Target, a YadA family autotransporter adhesin from uncultured Sneathia sp. (possibly a single domain): VKDGEKVITNVANGVKAKDAVNVSQLKAVRTKVEKNTSDIQQLQKDVKEVDKKSDLALGGVANAVAMANLPQVMGDKKFNLAASYGYYGGSHAVAVGFSGTNDNQNFIYKLSGSVNSKGNLAFGIGAGVMLGSVNSKDKRISDLETRLKEQTEKTNRLEKQLEKVMKRLGQN

Starting design, a 77-residue minibinder: MKRIEFDNTPEGLRAAGEELRAERIEAVERDEEYAAVVDFPDADPGEPTDEMIDVFFDYLLSARRYFRERREREEAN

Backbone model:
Amino acid sequence: VKDGEKVITNVANGVKAKDAVNVSQLKAVRTKVEKNTSDIQQLQKDVKEVDKKSDLALGGVANAVAMANLPQVMGDKKFNLAASYGYYGGSHAVAVGFSGTNDNQNFIYKLSGSVNSKGNLAFGIGAGVMLGSVNSKDKRISDLETRLKEQTEKTNRLEKQLEKVMKRLGQN
Amino acid sequence: MKRIEFDNTPEGLRAAGEELRAERIEAVERDEEYAAVVDFPDADPGEPTDEMIDVFFDYLLSARRYFRERREREEAN
């Protein structure tokens, strides 16, 4: 296709503003453009990944707020089921959990889960120890029950001993 | 904080779960701080029962479905 076209050869690399440039100089620019294009594509991918991680983090904080707001078992109850709500940075979350304690109420455990408005789940487990006296009435009741049981056993033993004495007296 | 009592039976636990799930919608729509507690007055605090675990996961799964449907409504606008 090139009968009428000519190639200009022996062109040195241009230096001054009005100099001609040669193909090797244009290829060097093309290489830089290709690299910049590749770098832009990688940056676009990296920005999307950061955006996804940011959304995940905002939802996770909402999960944590909701789970932190779950009430624990208190008072004279030993077990509960609870639900709560949390919000952070445009994300909503709801949580559900259950907590329990032992008879002395010196140990508490909690199991919790949460789902946020972006569809992500979070779970938590915790345990703690109560220090100090919280169950003085319950301890008094338990002490009284123990003492009542002991007195009942003593009374039963005395009754049996009396029956034995009465039988011996009646035999004589 | 809202306190409610239910029987410690499979039926009572299911009813407690339904009550907690119903209140979730109101909390999300009002964007308000919310907490609720269901007490079981005769419960033994031992390990969680299978029914309690079922209520726990039913709450979470229904909440995820609710949020998915909410997102779909927002995308349709």

The site is mostly a β-sheet on the target. The binder's second strand pairs with it along target L81, A83 and Y85, while two binder helices cover a face that includes target V94, V96, F98 and F123. All structures and binding outcomes here are computed predictions, and none comes from an experiment. Each step makes a few swaps in the binder and is compared with the best design so far.

## Step 1: Helices and strand

Q: What does L20→H/Y34→R/R71→Q do? Binder L20 touches target L81 and A83, Y34 pairs with target Y85, and R71 hydrogen-bonds to the backbone of target S117.

A: Predicted binding is greatly reduced, and the starting design stays. The variant cannot be placed reliably, so its contacts are unknown. Putting polar groups where L20 and Y34 pack may be costly.

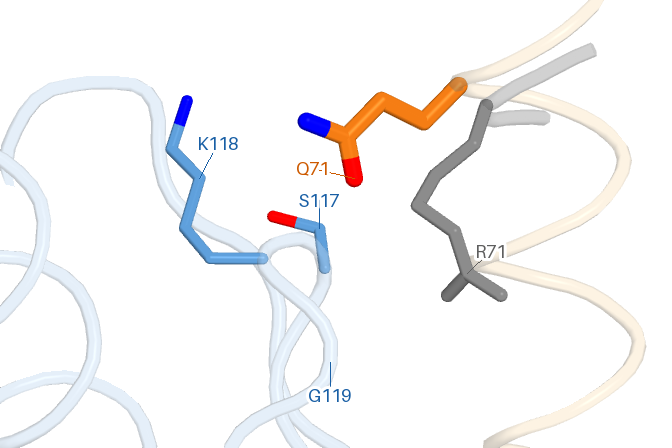
R71→Q is shown near target S117, K118 and G119, with the old side chain gray, the new one orange and target residues blue. Dashes in these pictures mark polar contacts in a single prediction; the description keeps to bonds found in a majority of the models.

## Step 2: Entering the second strand

Q: How does D31→L/A35→N fare? Binder D31, in a loop, hydrogen-bonds to target Y85, and A35 rests against target P71.

A: It ranks far worse and is dropped, with no dependable binding geometry. Leucine cannot make aspartate's side-chain hydrogen bond, and asparagine may fit poorly beside the proline.

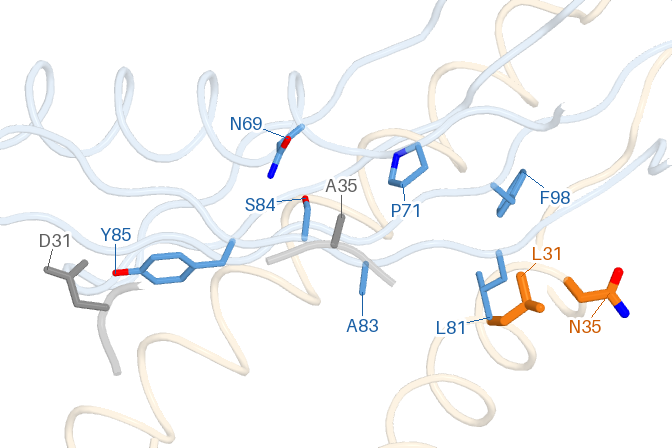
D31→L/A35→N is overlaid on the earlier pose near target P71 and Y85.

## Step 3: An aspartate and two tyrosines

Q: What about D31→A/Y34→W/Y59→F? Binder D31 and Y34 both engage target Y85, while Y59, on the second helix, covers target A83, V94 and V96.

A: The trio heavily underperforms in silico and is discarded. Its placement is uncertain, but a lost hydrogen bond and a larger ring could disturb the fit around target Y85.

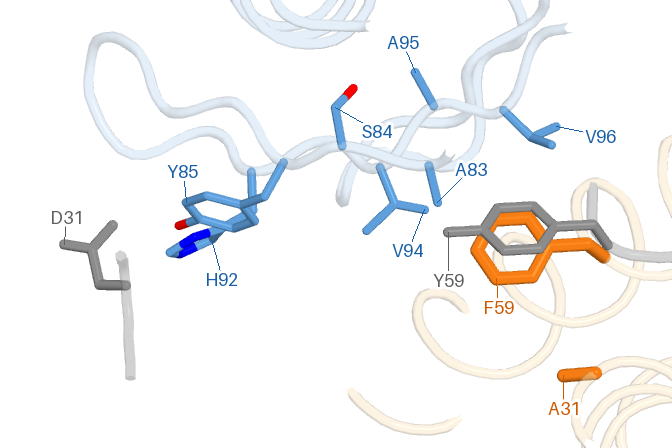
Y59→F and D31→A appear with target A83, Y85, V94 and V96.

## Step 4: Three aliphatic side chains

Q: Where does D31→A/Y34→L/F67→I rank? Besides the two partners of target Y85, it changes binder F67, which lies among target H92, V94 and V115 to S117.

A: Far worse, so the starting design remains. No trustworthy complex emerges. Branched side chains may be poor substitutes for two flat rings, although the loss of D31 could also matter.

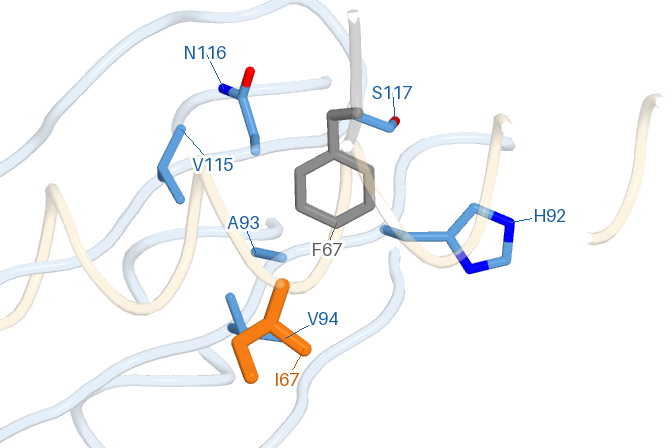
F67→I is overlaid on the earlier pose beside target H92, V94 and V115.

## Step 5: Positions 8 and 35

Q: What follows from N8→Y/A35→T? Binder N8 sits in a loop without a lasting target contact, and A35 meets target P71.

A: The pair is predicted to boost binding greatly and becomes the best design so far. Y8 reaches target F79, T35 keeps the contact with target P71, and binder D31 now touches target H92. The added aromatic contact may help, as may threonine's preference for strands, but the two effects cannot be separated.

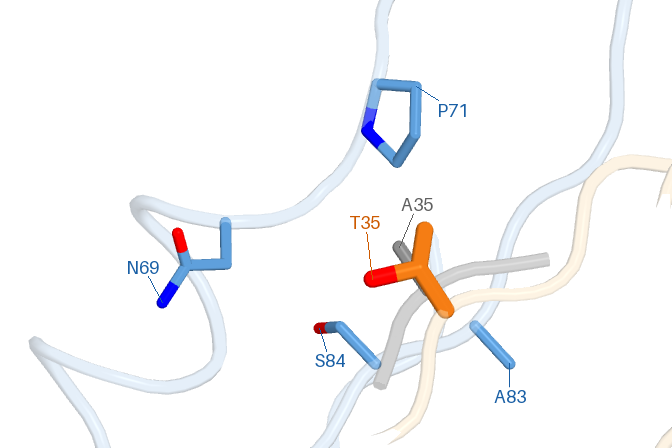
A35→T is shown with target N69, P71, A83 and S84.

## Step 6: Positions 34 and 56

Q: How does Y34→I/F56→D compare? Binder Y34 runs along target A83 to Y85. F56, on the second helix, spans a patch including target V96, G97, F98, G113 and F123.

A: It is predicted to be severely damaging and is not kept. The binder's position is unresolved. The target glycines probably leave room for a ring, whereas aspartate would bury a charge among nonpolar neighbours.

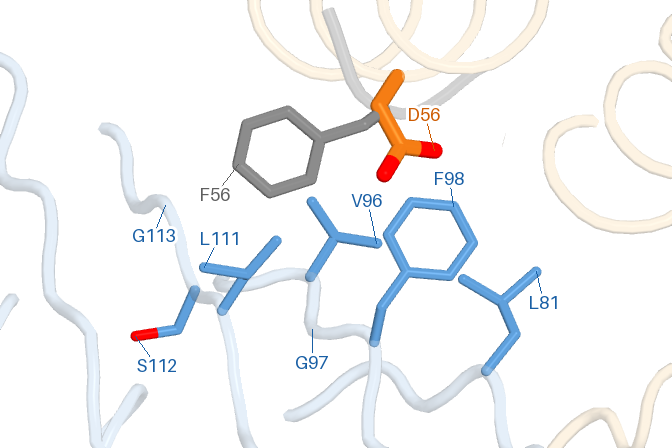
F56→D appears among target V96, G97, F98 and G113.

## Step 7: Around the second helix

Q: What happens with P48→R/A63→K/F67→M? Binder P48 touches target F98, A63 grazes target V94 and V115, and F67 contacts both valines.

A: Predicted binding is sharply reduced, and the swaps are set aside. Without a reliable pose the cause is conjecture, but two long, charged side chains seem ill suited to this nonpolar surface.

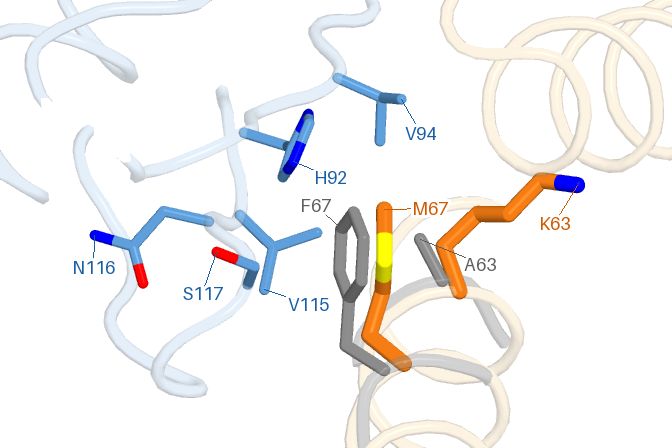
F67→M and A63→K are overlaid on the earlier pose near target V94 and V115.

## Step 8: Either end of the strand

Q: What is the effect of E32→R/F40→Y? Both are binder loop residues: E32 brushes target Y85, and F40 leans on target N80 and L81.

A: The variant ranks far worse and is dropped, lacking a clear placement. Either the reversed charge or a hydroxyl near the target leucine might be responsible.

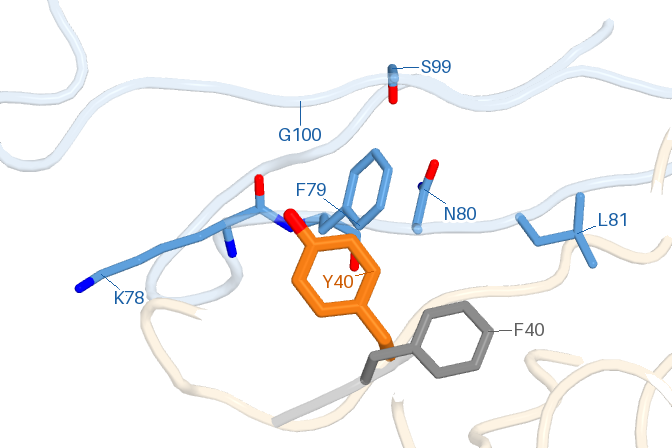
F40→Y is overlaid on the earlier pose beside target F79, N80 and L81.

## Step 9: First helix and a loop

Q: How does A16→S/L20→I/A43→G turn out? Binder A16 has no consistent target contact, L20 meets target L81 and A83, and A43 touches target F79.

A: These swaps are predicted to diminish binding greatly, and none is retained. No credible complex is available to explain why. Serine and isoleucine favor helices less than the residues they replace, so the binder's own fold may suffer.

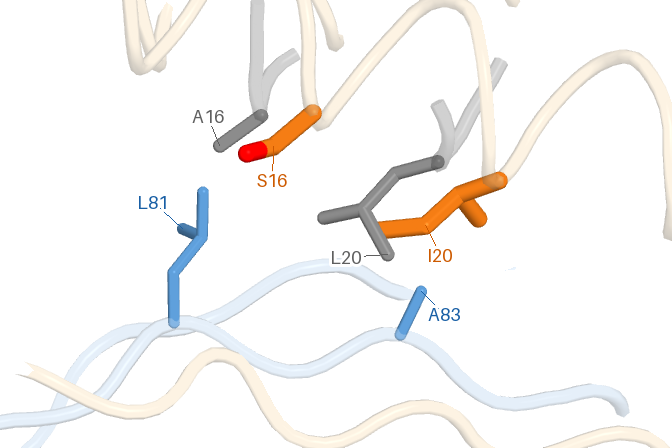
L20→I and A16→S are overlaid on the earlier pose near target L81 and A83.

## Step 10: Loop, strand and helix

Q: What comes of D31→N/A36→P/F67→L? Binder D31 and F67 both touch target H92, and A36 shares a backbone hydrogen bond with target A83.

A: It underperforms by a wide margin in silico and is discarded, with its pose in doubt. Proline lacks a backbone NH and could disrupt strand pairing, though the other swaps may contribute.

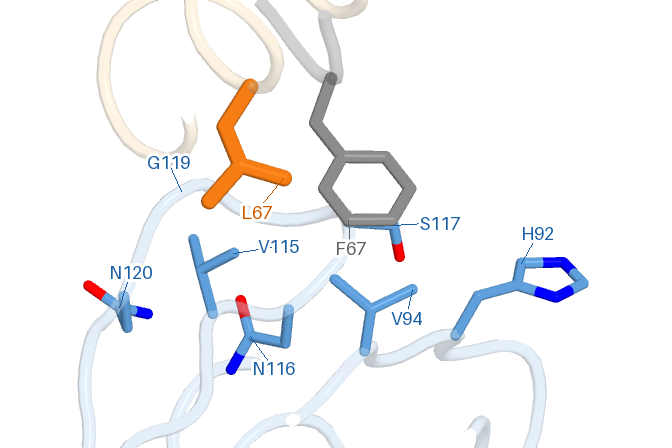
F67→L is overlaid on the earlier pose among target H92, V94, V115 and S117.

## Step 11: Two acids and a leucine

Q: How does E32→F/D39→R/L60→M rank? Binder E32 skims target Y85, D39 lies against target K77, and L60 covers target V96, G113, S114 and F123.

A: Much worse, leaving the best design so far in place. Its contacts cannot be read with confidence. Arginine might repel target K77, and flexible methionine may fill leucine's space less well.

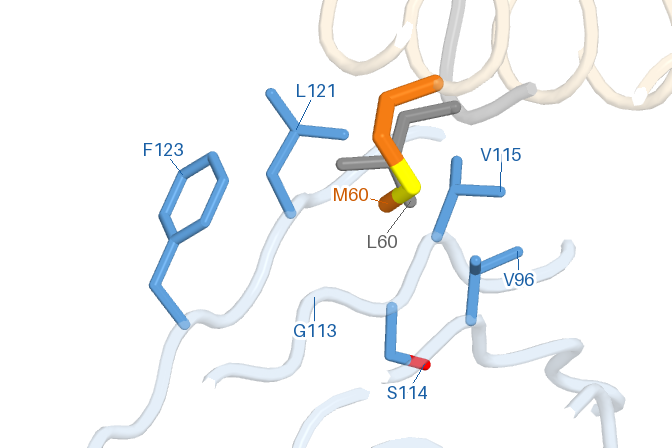
L60→M is shown with target V96, G113, S114 and F123.

## Step 12: Beside target L81

Q: What does L20→G/V38→W bring? Binder L20 contacts target L81 and A83, and V38 pairs with the backbone of that same leucine.

A: The pair is predicted to be highly damaging and is left behind. No firm pose results. Glycine removes a packing side chain and may loosen the helix, while tryptophan could crowd the paired strands.

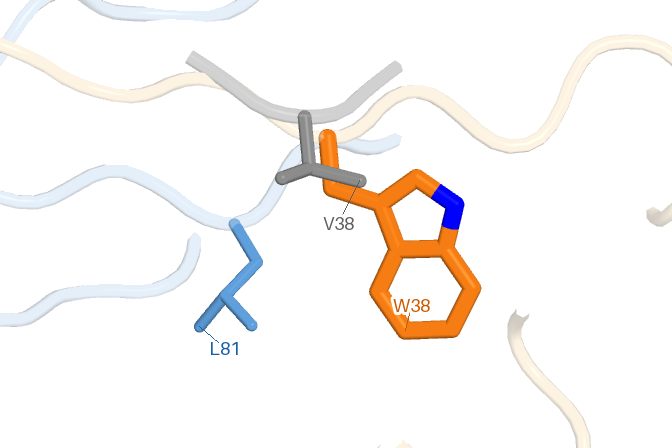
V38→W appears beside target L81.

## Step 13: Positions 28 and 70

Q: What about V28→L/R70→E? Binder V28, on the first helix, touches target Y85, while R70, on the second, only just reaches target H92.

A: Predicted binding is greatly reduced, and neither swap is kept. The variant has no dependable pose, and these modest earlier contacts do not explain so large a drop.

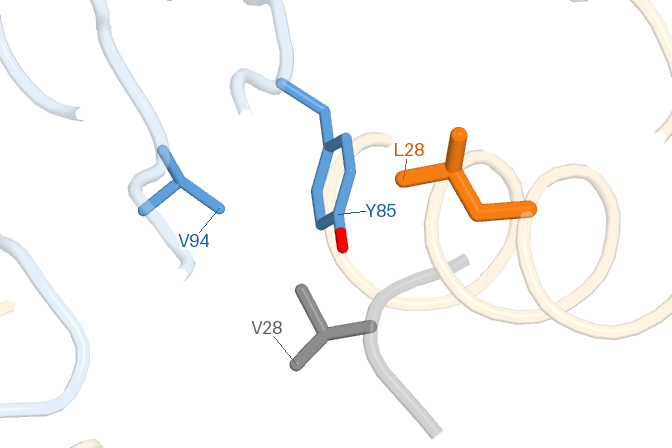
V28→L is overlaid on the earlier pose near target Y85 and V94.

## Step 14: Around target V94

Q: How does R24→A/Y59→F/A63→M fare? Binder R24 and Y59 both contact target V94, and A63 makes glancing contact with it and target V115.

A: It ranks better, and all three swaps are carried forward. A24, F59 and M63 all sit against target V94, with F59 still covering target A83 and V96. Binder A27, V38 and P48 gain packing with target Y85, L81 and F79 respectively, while D31 leaves target H92. A more nonpolar covering for the valine is a plausible reason, though no single swap can be credited. Y59→F also appears in step 3, which suggests that its companions there drive that loss.

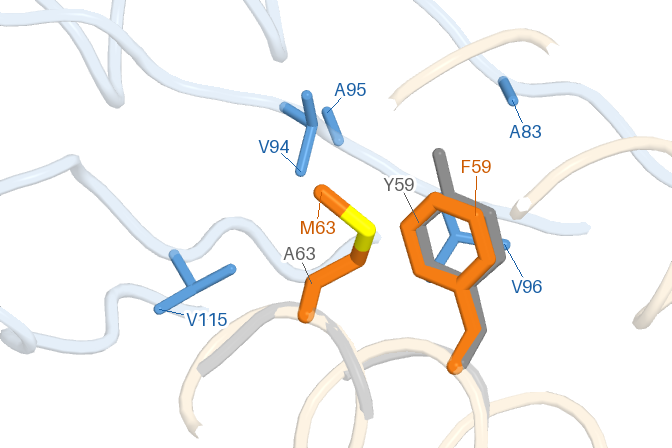
Y59→F and A63→M are shown with target A83, V94, V96 and V115.

## Step 15: From strand into loop

Q: What changes with D39→N/P45→A/G46→P? Binder D39 touches target K77, P45 touches target K78, and the G46 backbone hydrogen-bonds to target Y109.

A: Predicted binding is essentially unchanged, so the best design so far stays. N39 still meets target K77, A45 and P46 graze target F79, and the hydrogen bond to target Y109 gives way to a faint contact. The old loop contacts and the charge at 39 therefore seem dispensable, at least in this combination.

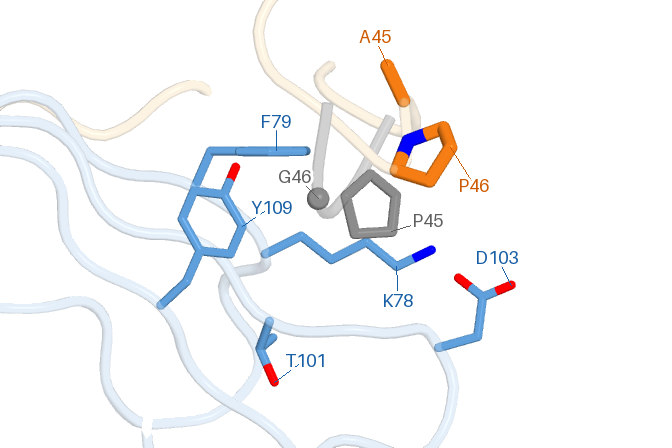
G46→P and P45→A appear with target K78, F79 and Y109.

## The resulting design

The overall best comes from step 14. It carries N8→Y/R24→A/A35→T/Y59→F/A63→M, ranks far better than the start and has a confidently modelled interface.

Final sequence: MKRIEFDYTPEGLRAAGEELRAEAIEAVERDEEYTAVVDFPDADPGEPTDEMIDVFFDFLLSMRRYFRERREREEAN

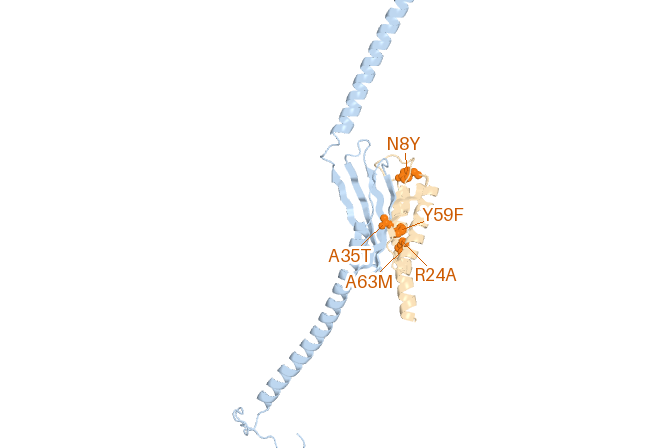
The whole final complex shows the target in pale blue and the binder in pale orange, with side chains that differ from the start as orange spheres.

## What this target wants

Because every step combines swaps, the preferences of single positions are inferences. The predictions favor a binder strand whose positions 34, 36 and 38 pair with the backbone of target Y85, A83 and L81. They also favor tyrosine at binder position 8, beside target F79, together with threonine at 35, beside target P71.

Across the target's sheet, they favor a broad nonpolar surface on the binder: F56 and L60 over the patch around target V96 and G113, L20 and F40 against target L81, and A24, F59, M63 and F67 around target V94. At the rim, binder R71 supplies hydrogen bonds to the target backbone, while positions 45 and 46 appear more forgiving.

The predictions argue against charges at binder positions 56 and 63, and against proline at 36 or a very bulky residue at 38. Every variant replacing binder L20, D31, Y34 or F67 ranks far worse, even when the substitute is chemically similar, so those residues are best kept.